Q: The site on this target, a bacterial response regulator (the sequence may be only one domain of it), sets a mixed problem. Greasy and aromatic side chains lie beside a cluster of acids, with a few basic residues at one edge. A binder has to bury the first, offer polar or positive partners to the second, and avoid stranding a charge. The starting point is a nanobody, and both chains are numbered straight through from their first residue.
Target: MSEKKLVLIVEDEPDVSSFLTILLEDNGFTTDIAGNGREGMEQAAKLHPDLITLDISMPEESGLKMYKLLKENDDLKDIPVAVVTGITPEFKRFIEQHRKLPAPEAYFEKPIDKAEFIDTAKELTGQKS
Starting nanobody: QVQLVESGGGLVQAGGSLRLSCAASGFTGDILSVYWYRQAPGKEREWVAAIILFLDLTRYADSVKGRFTISRDNAKNTVYLQMNSLKPEDTAVYYCNVRAEENKYSTVQYWGQGTQVTVSA

Predicted complex (target, then binder):
């Protein structure tokens, strides 16, 4: 029995999280969902997922705050983060303002390209095609 | 006025190399990312490679990984796709897709008209 890689989806829009869940599970991953950055931090610490997909366009900068906390946490900073956003100029400004933070392992502008997303998830988690 | 010009395509034998260029001009906002796509006759357009400029992050489709390399020349506002070890399966029209800042909250996409790459057996 092969062990499936776990992806934590941090996204407040149910249609988006459902889309990502179906896409990832159809391609051999297991998934869990967090609806905001605080919930995402709790689940990341509990589950230690193989990949986090993080929507930084969530309200009140919840995703940006989580990104910073993940990259600054010695226990969690090695979990790959794929940023998903509809607001690229905002993320660019955030990165420019926080130059000490590492760049994300992947970056996707909405609407995402399914093949790009799955290929990247397999690479970052080490899951075989 | 915004212009994207792809160039560098042509006919090459299998195992050969080509370098594609995507030259951008007329942009008033920052260029944020550049994607390469390709479309073979009778097939859907597929993603090939991407560079996210403000992150220096590059990604490649599995089918081209290790053979294609994306790079940039900021002084010329040009992104390149170096294609090595070409296969007949790489035959397609190649398009660049430039995503640029429109304002502080939005982006706009531009497509080039494409450049033909033909790889003979």
């Amino acid at each position: 029995m092969s062990e499936k890689k776990l992806v934590l989806i941090v996204e407040d829009e149910p249609d988006v999280s459902s889309f990502l869940t179906i896409l990832l599970e159809d391609n051999g991953f297991t998934t869990d969902i967090a609806g905001n950055g605080r919930e995402g931090m709790e689940q990341a610490a509990k589950l230690h997922p193989d990949l986090i997909t993080l929507d930084i366009s969530m309200p009140e900068e919840s995703g940006l705050k989580m990104y910073k906390l993940l990259k600054e946490n010695d226990d969690l900073k090695d979990i790959p983060v794929a940023v998903v956003t509809g607001i690229t100029p905002e993320f660019k400004r955030f990165i420019e303002q926080h130059r000490k933070l590492p760049a994300p392992e992947a970056y996707f502008e909405k609407p995402i390209d399914k093949a790009e997303f799955i290929d990247t998830a397999k690479e970052l988690t080490g899951q075989k095609s | 006025q915004v212009q994207l010009v792809e160039s560098g395509g042509g006919l090459v034998q299998a195992g050969g190399s080509l370098r594609l260029s995507c030259a951008a001009s007329g942009f008033t906002g920052d260029i944020l990312s550049v994607y390469w796509y390709r479309q073979a006759p009778g097939k859907e357009r597929e993603w090939v490679a991407a560079i996210i400029l403000f992150l220096d992050l590059t990604r490649y489709a599995d089918s081209v990984k290790g053979r294609f390399t994306i790079s940039r020349d900021n002084a010329k506002n040009t992104v390149y796709l170096q294609m090595n070890s070409l296969k007949p399966e790489d035959t397609a029209v190649y398009y660049c897709n430039v995503r640029a800042e429109e304002n502080k909250y939005s982006t706009v996409q531009y497509w080039g008209q494409g450049t033909q790459v033909t790889v003979s057996a």
What is the evidence for each change?

A: Only computation. The structures and the rankings alike come from a structure prediction model, and no assay has measured any of this binding. Each trial is compared with the current lead, which at first is the starting nanobody.

Q: Trial 1 is L32D/A50I, with one substitution in CDR1 and one in CDR2. How does it compare with the current lead?

A: It probably outperforms it, so both substitutions are carried forward. Binder Leu32 lies against target Thr88, Pro89 and Lys92; Asp32 keeps Thr88 and forms a salt bridge with Lys92. Binder Ala50 hardly meets target Glu116, while Ile50 packs against it. A polar partner for Lys92 is a plausible reason, though the pair can't be separated here.

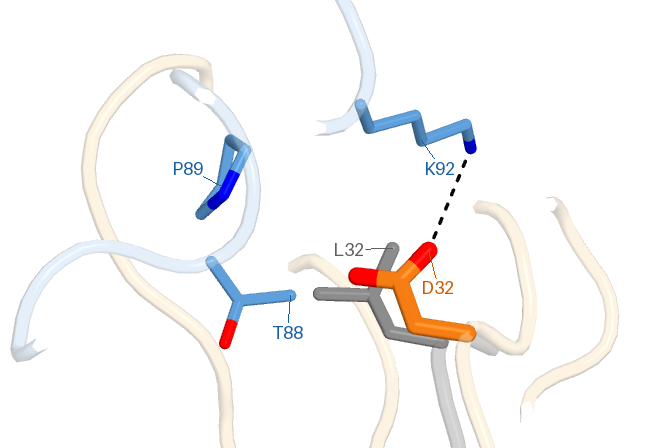
L32D in the binder, with the old side chain gray, the new one orange and target residues Thr88, Pro89 and Lys92 blue. Only one of the repeated predictions is pictured each time, with dashes for its possible hydrogen bonds; the description keeps to bonds found in a majority of the models.

Q: Trial 2 is F54M/L57V, both in CDR2. True or false: it boosts affinity for the target?

A: False; predicted affinity goes down, and by a lot. The lead stays. Binder Phe54 covers target Thr88, Phe91, Lys92 and Tyr107, and Leu57 covers Glu105 and Ala106. For the variant the model settles on no reliable placement of either new side chain. Losing the aromatic ring may matter, but this pair alone can't say which substitution does the harm.

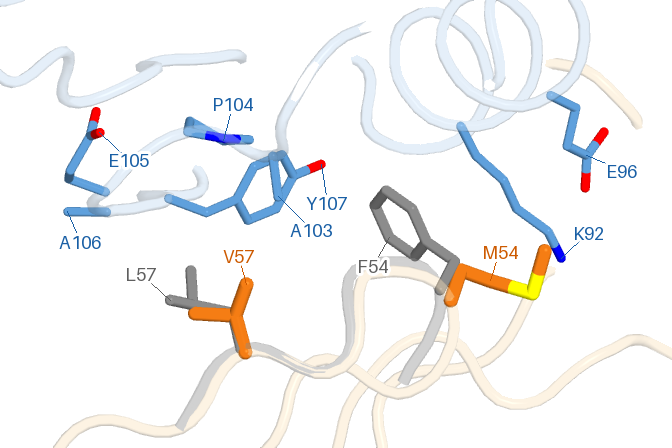
F54M and L57V laid onto the earlier design's pose, near target residues Lys92, Pro104, Glu105 and Tyr107.

Q: Trial 3 is D32L/I50A/L55I, which restores the starting residues at 32 and 50 and adds a change in CDR2. Does it sacrifice binding strength?

A: Yes, the model expects strength to be sacrificed, so the lead stays. Leu32 still touches target Thr88 and Lys92 but has no salt bridge, and Ala50 loses the packing on Glu116. Ile55 keeps Ile95 and Pro104, gains Ala103, and gives up Phe91 and Tyr107. Losing the polar contact to Lys92 may contribute, but three substitutions moved together.

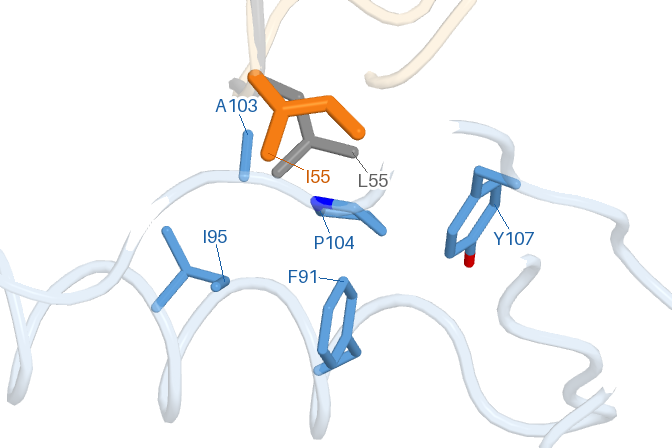
L55I from trial 3, beside target residues Phe91, Ile95, Pro104 and Tyr107.

Q: Trial 4 is S33I/I50T/Y105R, touching CDR1, CDR2 and CDR3. Would this variant bind better or worse than the current lead?

A: Better, by prediction, and all three substitutions join the lead. Binder Ser33 scarcely meets target Glu109, whereas Ile33 packs on Tyr107 and Glu109. Thr50 replaces Ile50's packing on Glu116 with a hydrogen bond. Residue 105 makes only marginal contact either way. Perhaps a greasy residue near Tyr107 and a polar one near Glu116 suit their neighbors, but the trio shares the credit.

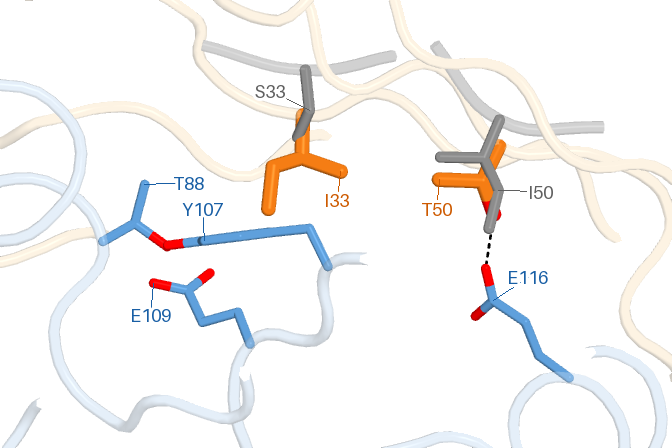
S33I and I50T in the binder, near target residues Thr88, Tyr107, Glu109 and Glu116.

Q: Trial 5 is L55I/R99N/R105H, one substitution in CDR2 and two in CDR3. Is it worth pursuing for binding?

A: No, it is predicted to bind far worse, and the lead is unchanged. Binder Arg99 has a salt bridge with target Glu109 and a side-chain hydrogen bond to the backbone of Lys110; Asn99 keeps only a hydrogen bond to Glu109. Ile55 gives up Phe91 and Tyr107 but keeps Pro104, and His105 is as marginal as Arg105. The lost positive charge opposite Glu109 is one likely cause, not an isolated one.

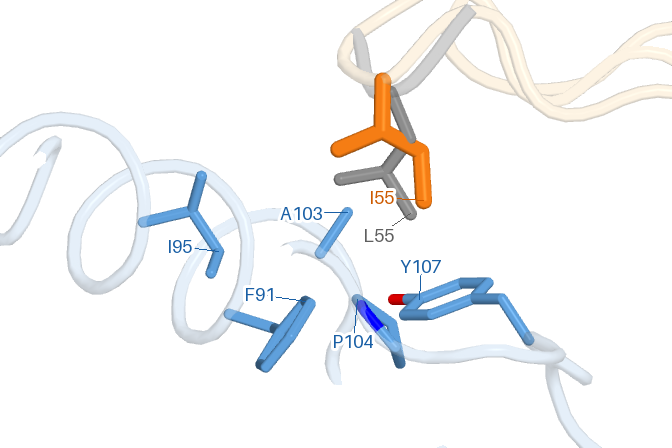
L55I from trial 5, with target residues Phe91, Ala103, Pro104 and Tyr107.

Q: Imagine a version that differs from the current lead only by R59H, in CDR2. How would its affinity compare?

A: Higher, the model predicts, so in trial 6 His59 enters the lead. Binder Arg59 packs on target Thr120 and pairs with Glu123. His59 gives up that salt bridge but packs on Ala106, Tyr107, Phe108, Glu116 and Thr120, with side-chain hydrogen bonds to Glu116 and the backbone of Tyr107. A compact aromatic ring that can also hydrogen-bond seems to suit this mixed patch.

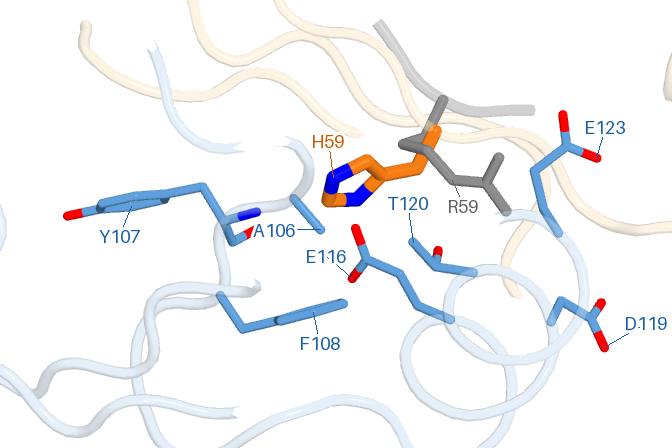
R59H in the binder, surrounded by target residues Ala106, Tyr107, Phe108, Glu116, Thr120 and Glu123.

Q: Trial 7 is D32N, in CDR1. How does it affect the binder compared with the current lead?

A: It probably matches it, and Asp32 stays. Asn32 still packs on target Thr88 and swaps the salt bridge with Lys92 for a hydrogen bond. That suggests a polar partner for Lys92 is enough here, with or without a full negative charge.

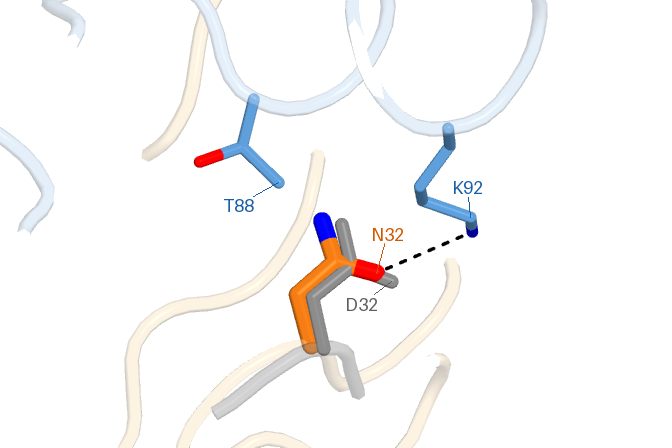
D32N in the binder, facing target residues Thr88 and Lys92.

Q: Trial 8 is K104T, in CDR3. True or false: it boosts affinity?

A: False; predicted affinity stays level, and Lys104 is kept. The binder's backbone at 104 hydrogen-bonds to target Arg93 both before and after. Since the side chain isn't making that contact, changing it plausibly costs little.

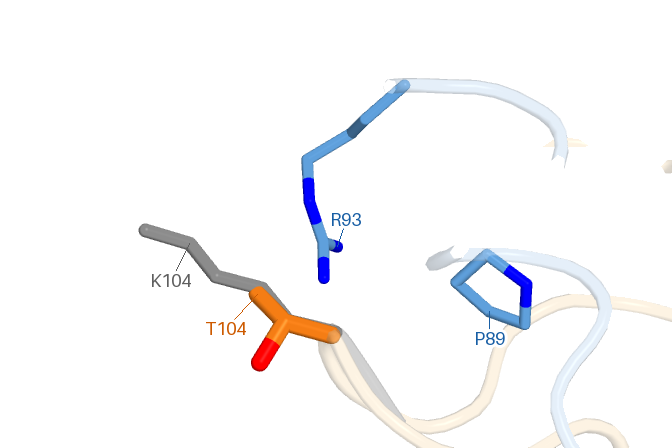
K104T in the binder, near target residues Pro89 and Arg93.

Q: Trial 9 is I52L/R99Y, in CDR2 and CDR3. Does it sacrifice binding strength?

A: Yes, a great deal of it by prediction, so the lead stays. Leu52 packs on target Tyr107 just as Ile52 does. Tyr99 still packs on Glu109 but can't form Arg99's salt bridge, and binder Leu55 loses Phe91 and Ile95. The missing positive charge is again a reasonable suspect, although the two substitutions aren't separated.

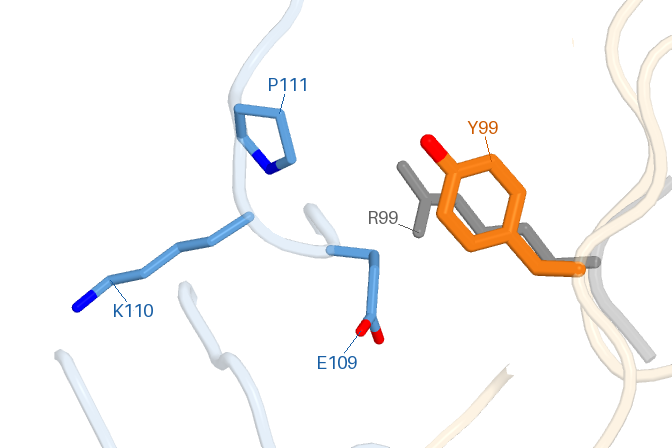
R99Y in the binder, near target residues Glu109, Lys110 and Pro111.

Q: Trial 10 is D32L/H59R, which puts the starting residues back at both positions. Better or worse than the current lead?

A: Worse, and the predicted drop is large; Asp32 and His59 remain. Leu32 packs on target Thr88, Pro89 and Lys92 without a salt bridge. Arg59 keeps Thr120 and hydrogen-bonds to the backbone of Glu105, but loses His59's contacts with Ala106, Tyr107, Phe108 and Glu116. Both losses may count, and the trial doesn't divide the blame.

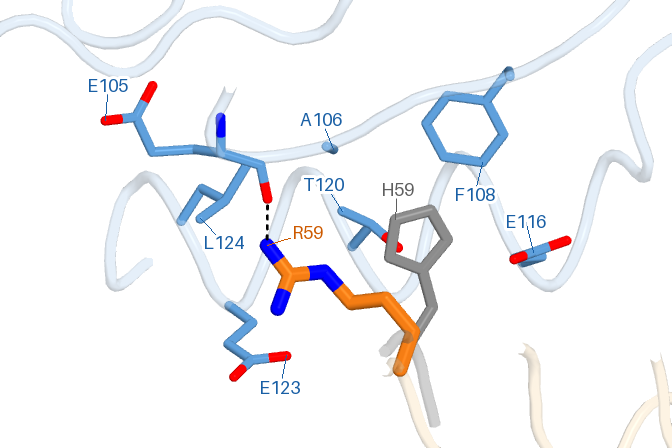
H59R in the binder, with target residues Glu105, Ala106, Phe108, Glu116 and Thr120.

Q: Trial 11 is L57V, on its own in CDR2. Is it worth pursuing for binding?

A: Not for binding; the prediction is about the same, and Leu57 stays. Leu57 packs on target Glu105, Ala106 and Tyr107, while the smaller Val57 only grazes this area. Binder Leu55 gains Ala103, which might offset part of the loss. In trial 2, then, suspicion shifts toward F54M.

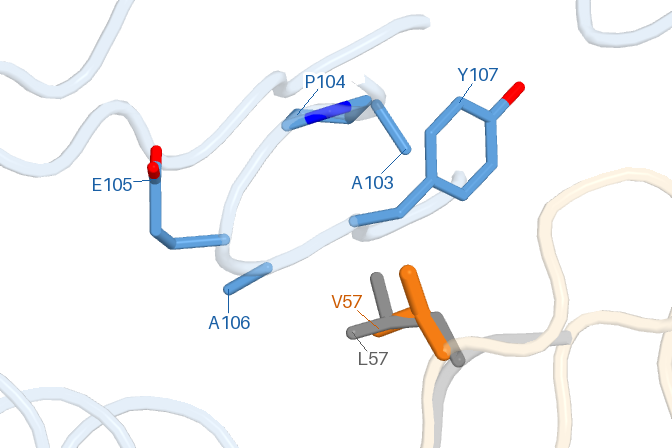
L57V in the binder, near target residues Pro104, Glu105, Ala106 and Tyr107.

Q: Imagine the current lead with T50A/H59R, both in CDR2. How would its affinity compare?

A: Far lower, by prediction, so trial 12 leaves the lead alone. Ala50 can't make Thr50's hydrogen bond to target Glu116. Arg59 does regain a salt bridge with Glu123, yet gives up His59's broad contacts. That bridge apparently doesn't compensate, though the share owed to each substitution is unknown.

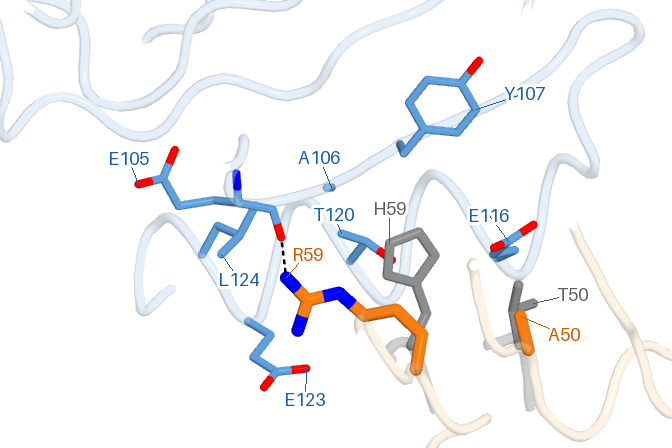
H59R and T50A in the binder, near target residues Glu105, Tyr107, Glu116, Thr120 and Glu123.

Q: Trial 13 is Y35H/T50G/E101Y, one substitution in each CDR. How does it compare with the current lead?

A: It probably underperforms badly, and none of the three is kept. Residue 35 only grazes target Glu116 in either form. Gly50 has no side chain to hydrogen-bond with Glu116, and it makes no steady contact. Tyr101 still packs on Pro89 but loses Glu101's salt bridge with Lys92. Lost polar contacts fit the result, but no single substitution can be blamed.

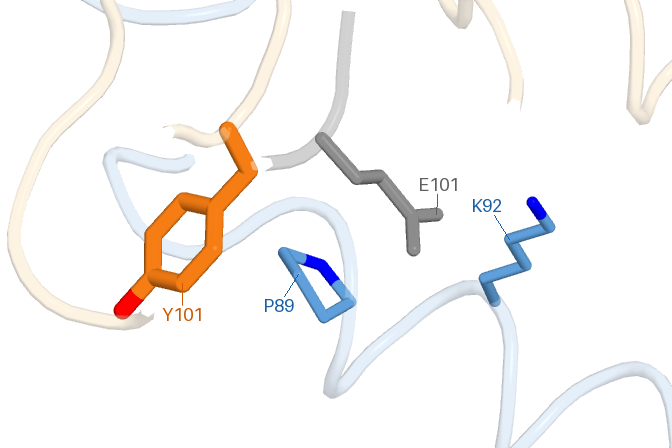
E101Y in the binder, beside target residues Pro89 and Lys92.

Q: Trial 14 is I33L, in CDR1. True or false: it boosts affinity?

A: False; affinity is expected to stay level, and Ile33 is kept. Leu33 still packs on target Tyr107 and adds Glu109. The two side chains are similar in size and greasiness, which probably explains the tie.

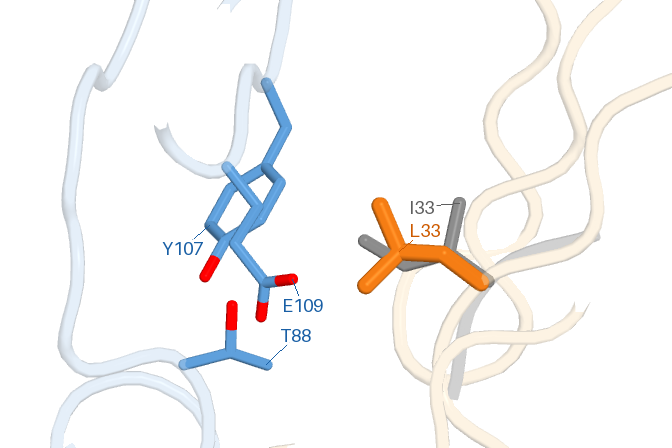
I33L in the binder, near target residues Thr88, Tyr107 and Glu109.

Q: Trial 15 is S106R, in CDR3. Does it sacrifice binding strength?

A: No, predicted strength is preserved, and Ser106 stays. Residue 106 only skims target Pro89 in both forms, so the long, charged side chain finds no partner. Binder His59 loses its packing on Tyr107 and Phe108 in this model, and the contacts don't explain why that costs nothing.

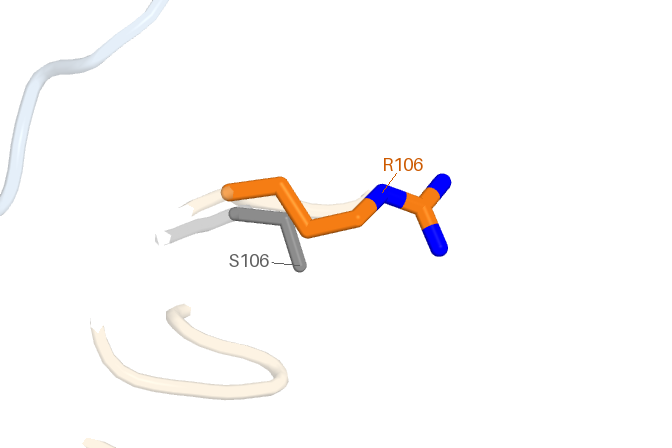
S106R in the binder, with no target residue close enough to be drawn.

Q: Trial 16 is L55I, alone in CDR2. Better or worse than the current lead?

A: Neither; the model puts it about level, and Leu55 stays. Ile55 trades target Phe91 and Tyr107 for Ala103 while keeping Ile95 and Pro104. A greasy side chain of the same size seems to serve. This makes L55I a less likely culprit in trials 3 and 5, though the lead has changed since.

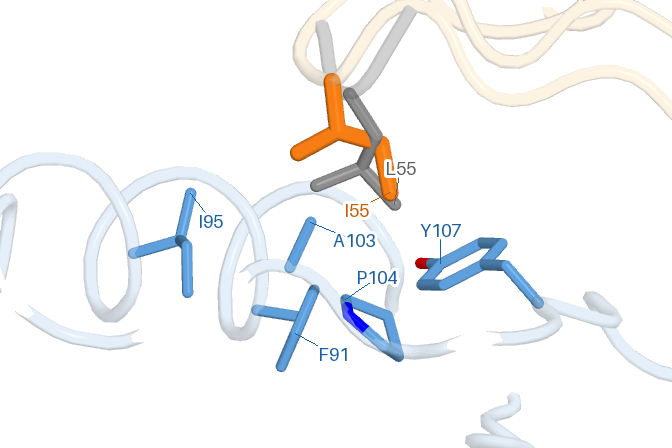
L55I from trial 16, with target residues Phe91, Ile95, Ala103, Pro104 and Tyr107.

Q: Trial 17 is F54L, alone in CDR2. Is it worth pursuing for binding?

A: No, it is predicted to bind worse, and Phe54 stays. Phe54 packs on target Thr88, Phe91, Lys92 and Tyr107; Leu54 keeps only Lys92. The smaller, non-aromatic side chain probably can't cover the same patch.

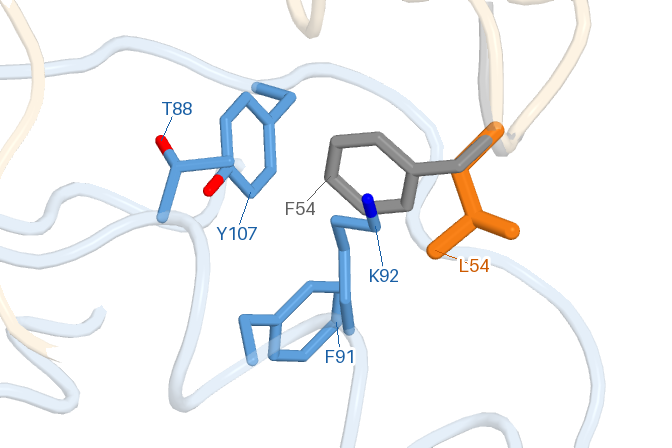
F54L in the binder, near target residues Thr88, Phe91, Lys92 and Tyr107.

Q: Which design is best overall?

A: The lead from trial 6, predicted to be far better than the start. It carries L32D, S33I, A50T, R59H and Y105R.
Best design: QVQLVESGGGLVQAGGSLRLSCAASGFTGDIDIVYWYRQAPGKEREWVATIILFLDLTHYADSVKGRFTISRDNAKNTVYLQMNSLKPEDTAVYYCNVRAEENKRSTVQYWGQGTQVTVSA

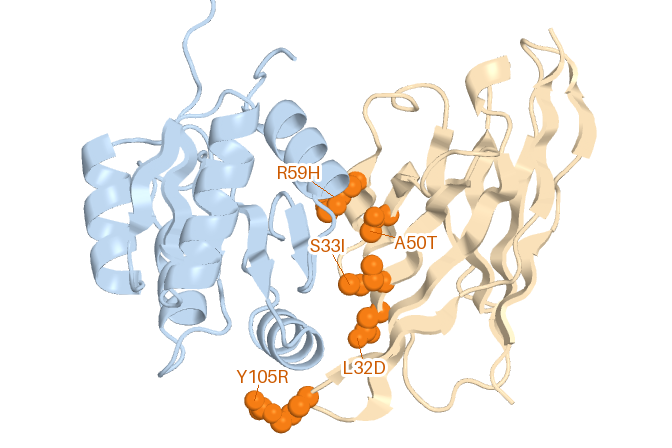
The whole complex, target pale blue and binder pale orange, with side chains that differ from the start as orange spheres.

Q: So what does this target want from a binder?

A: The predictions favor a greasy CDR2 centered on Phe54, set against target Phe91, Lys92 and Tyr107; shrinking it to Leu costs affinity by itself. Around it, position 55 accepts Leu or Ile, 57 Leu or Val, and 33 Ile or Leu.

At 59, His is favored over Arg, which loses ground even when it pairs with Glu123. At 32, Asp or Asn can answer Lys92, while Leu appears only in losing combinations. Thr50 facing Glu116, Arg99 facing Glu109 and Glu101 facing Lys92 also look worth keeping, with more doubt, because their replacements were tried only alongside other substitutions.

Positions 104 and 106 tolerate the changes tried, so they offer little leverage. What to avoid is trimming Phe54, trading His59 for a longer charged side chain, and, more tentatively, removing the polar or charged partners of Glu109, Glu116 and Lys92.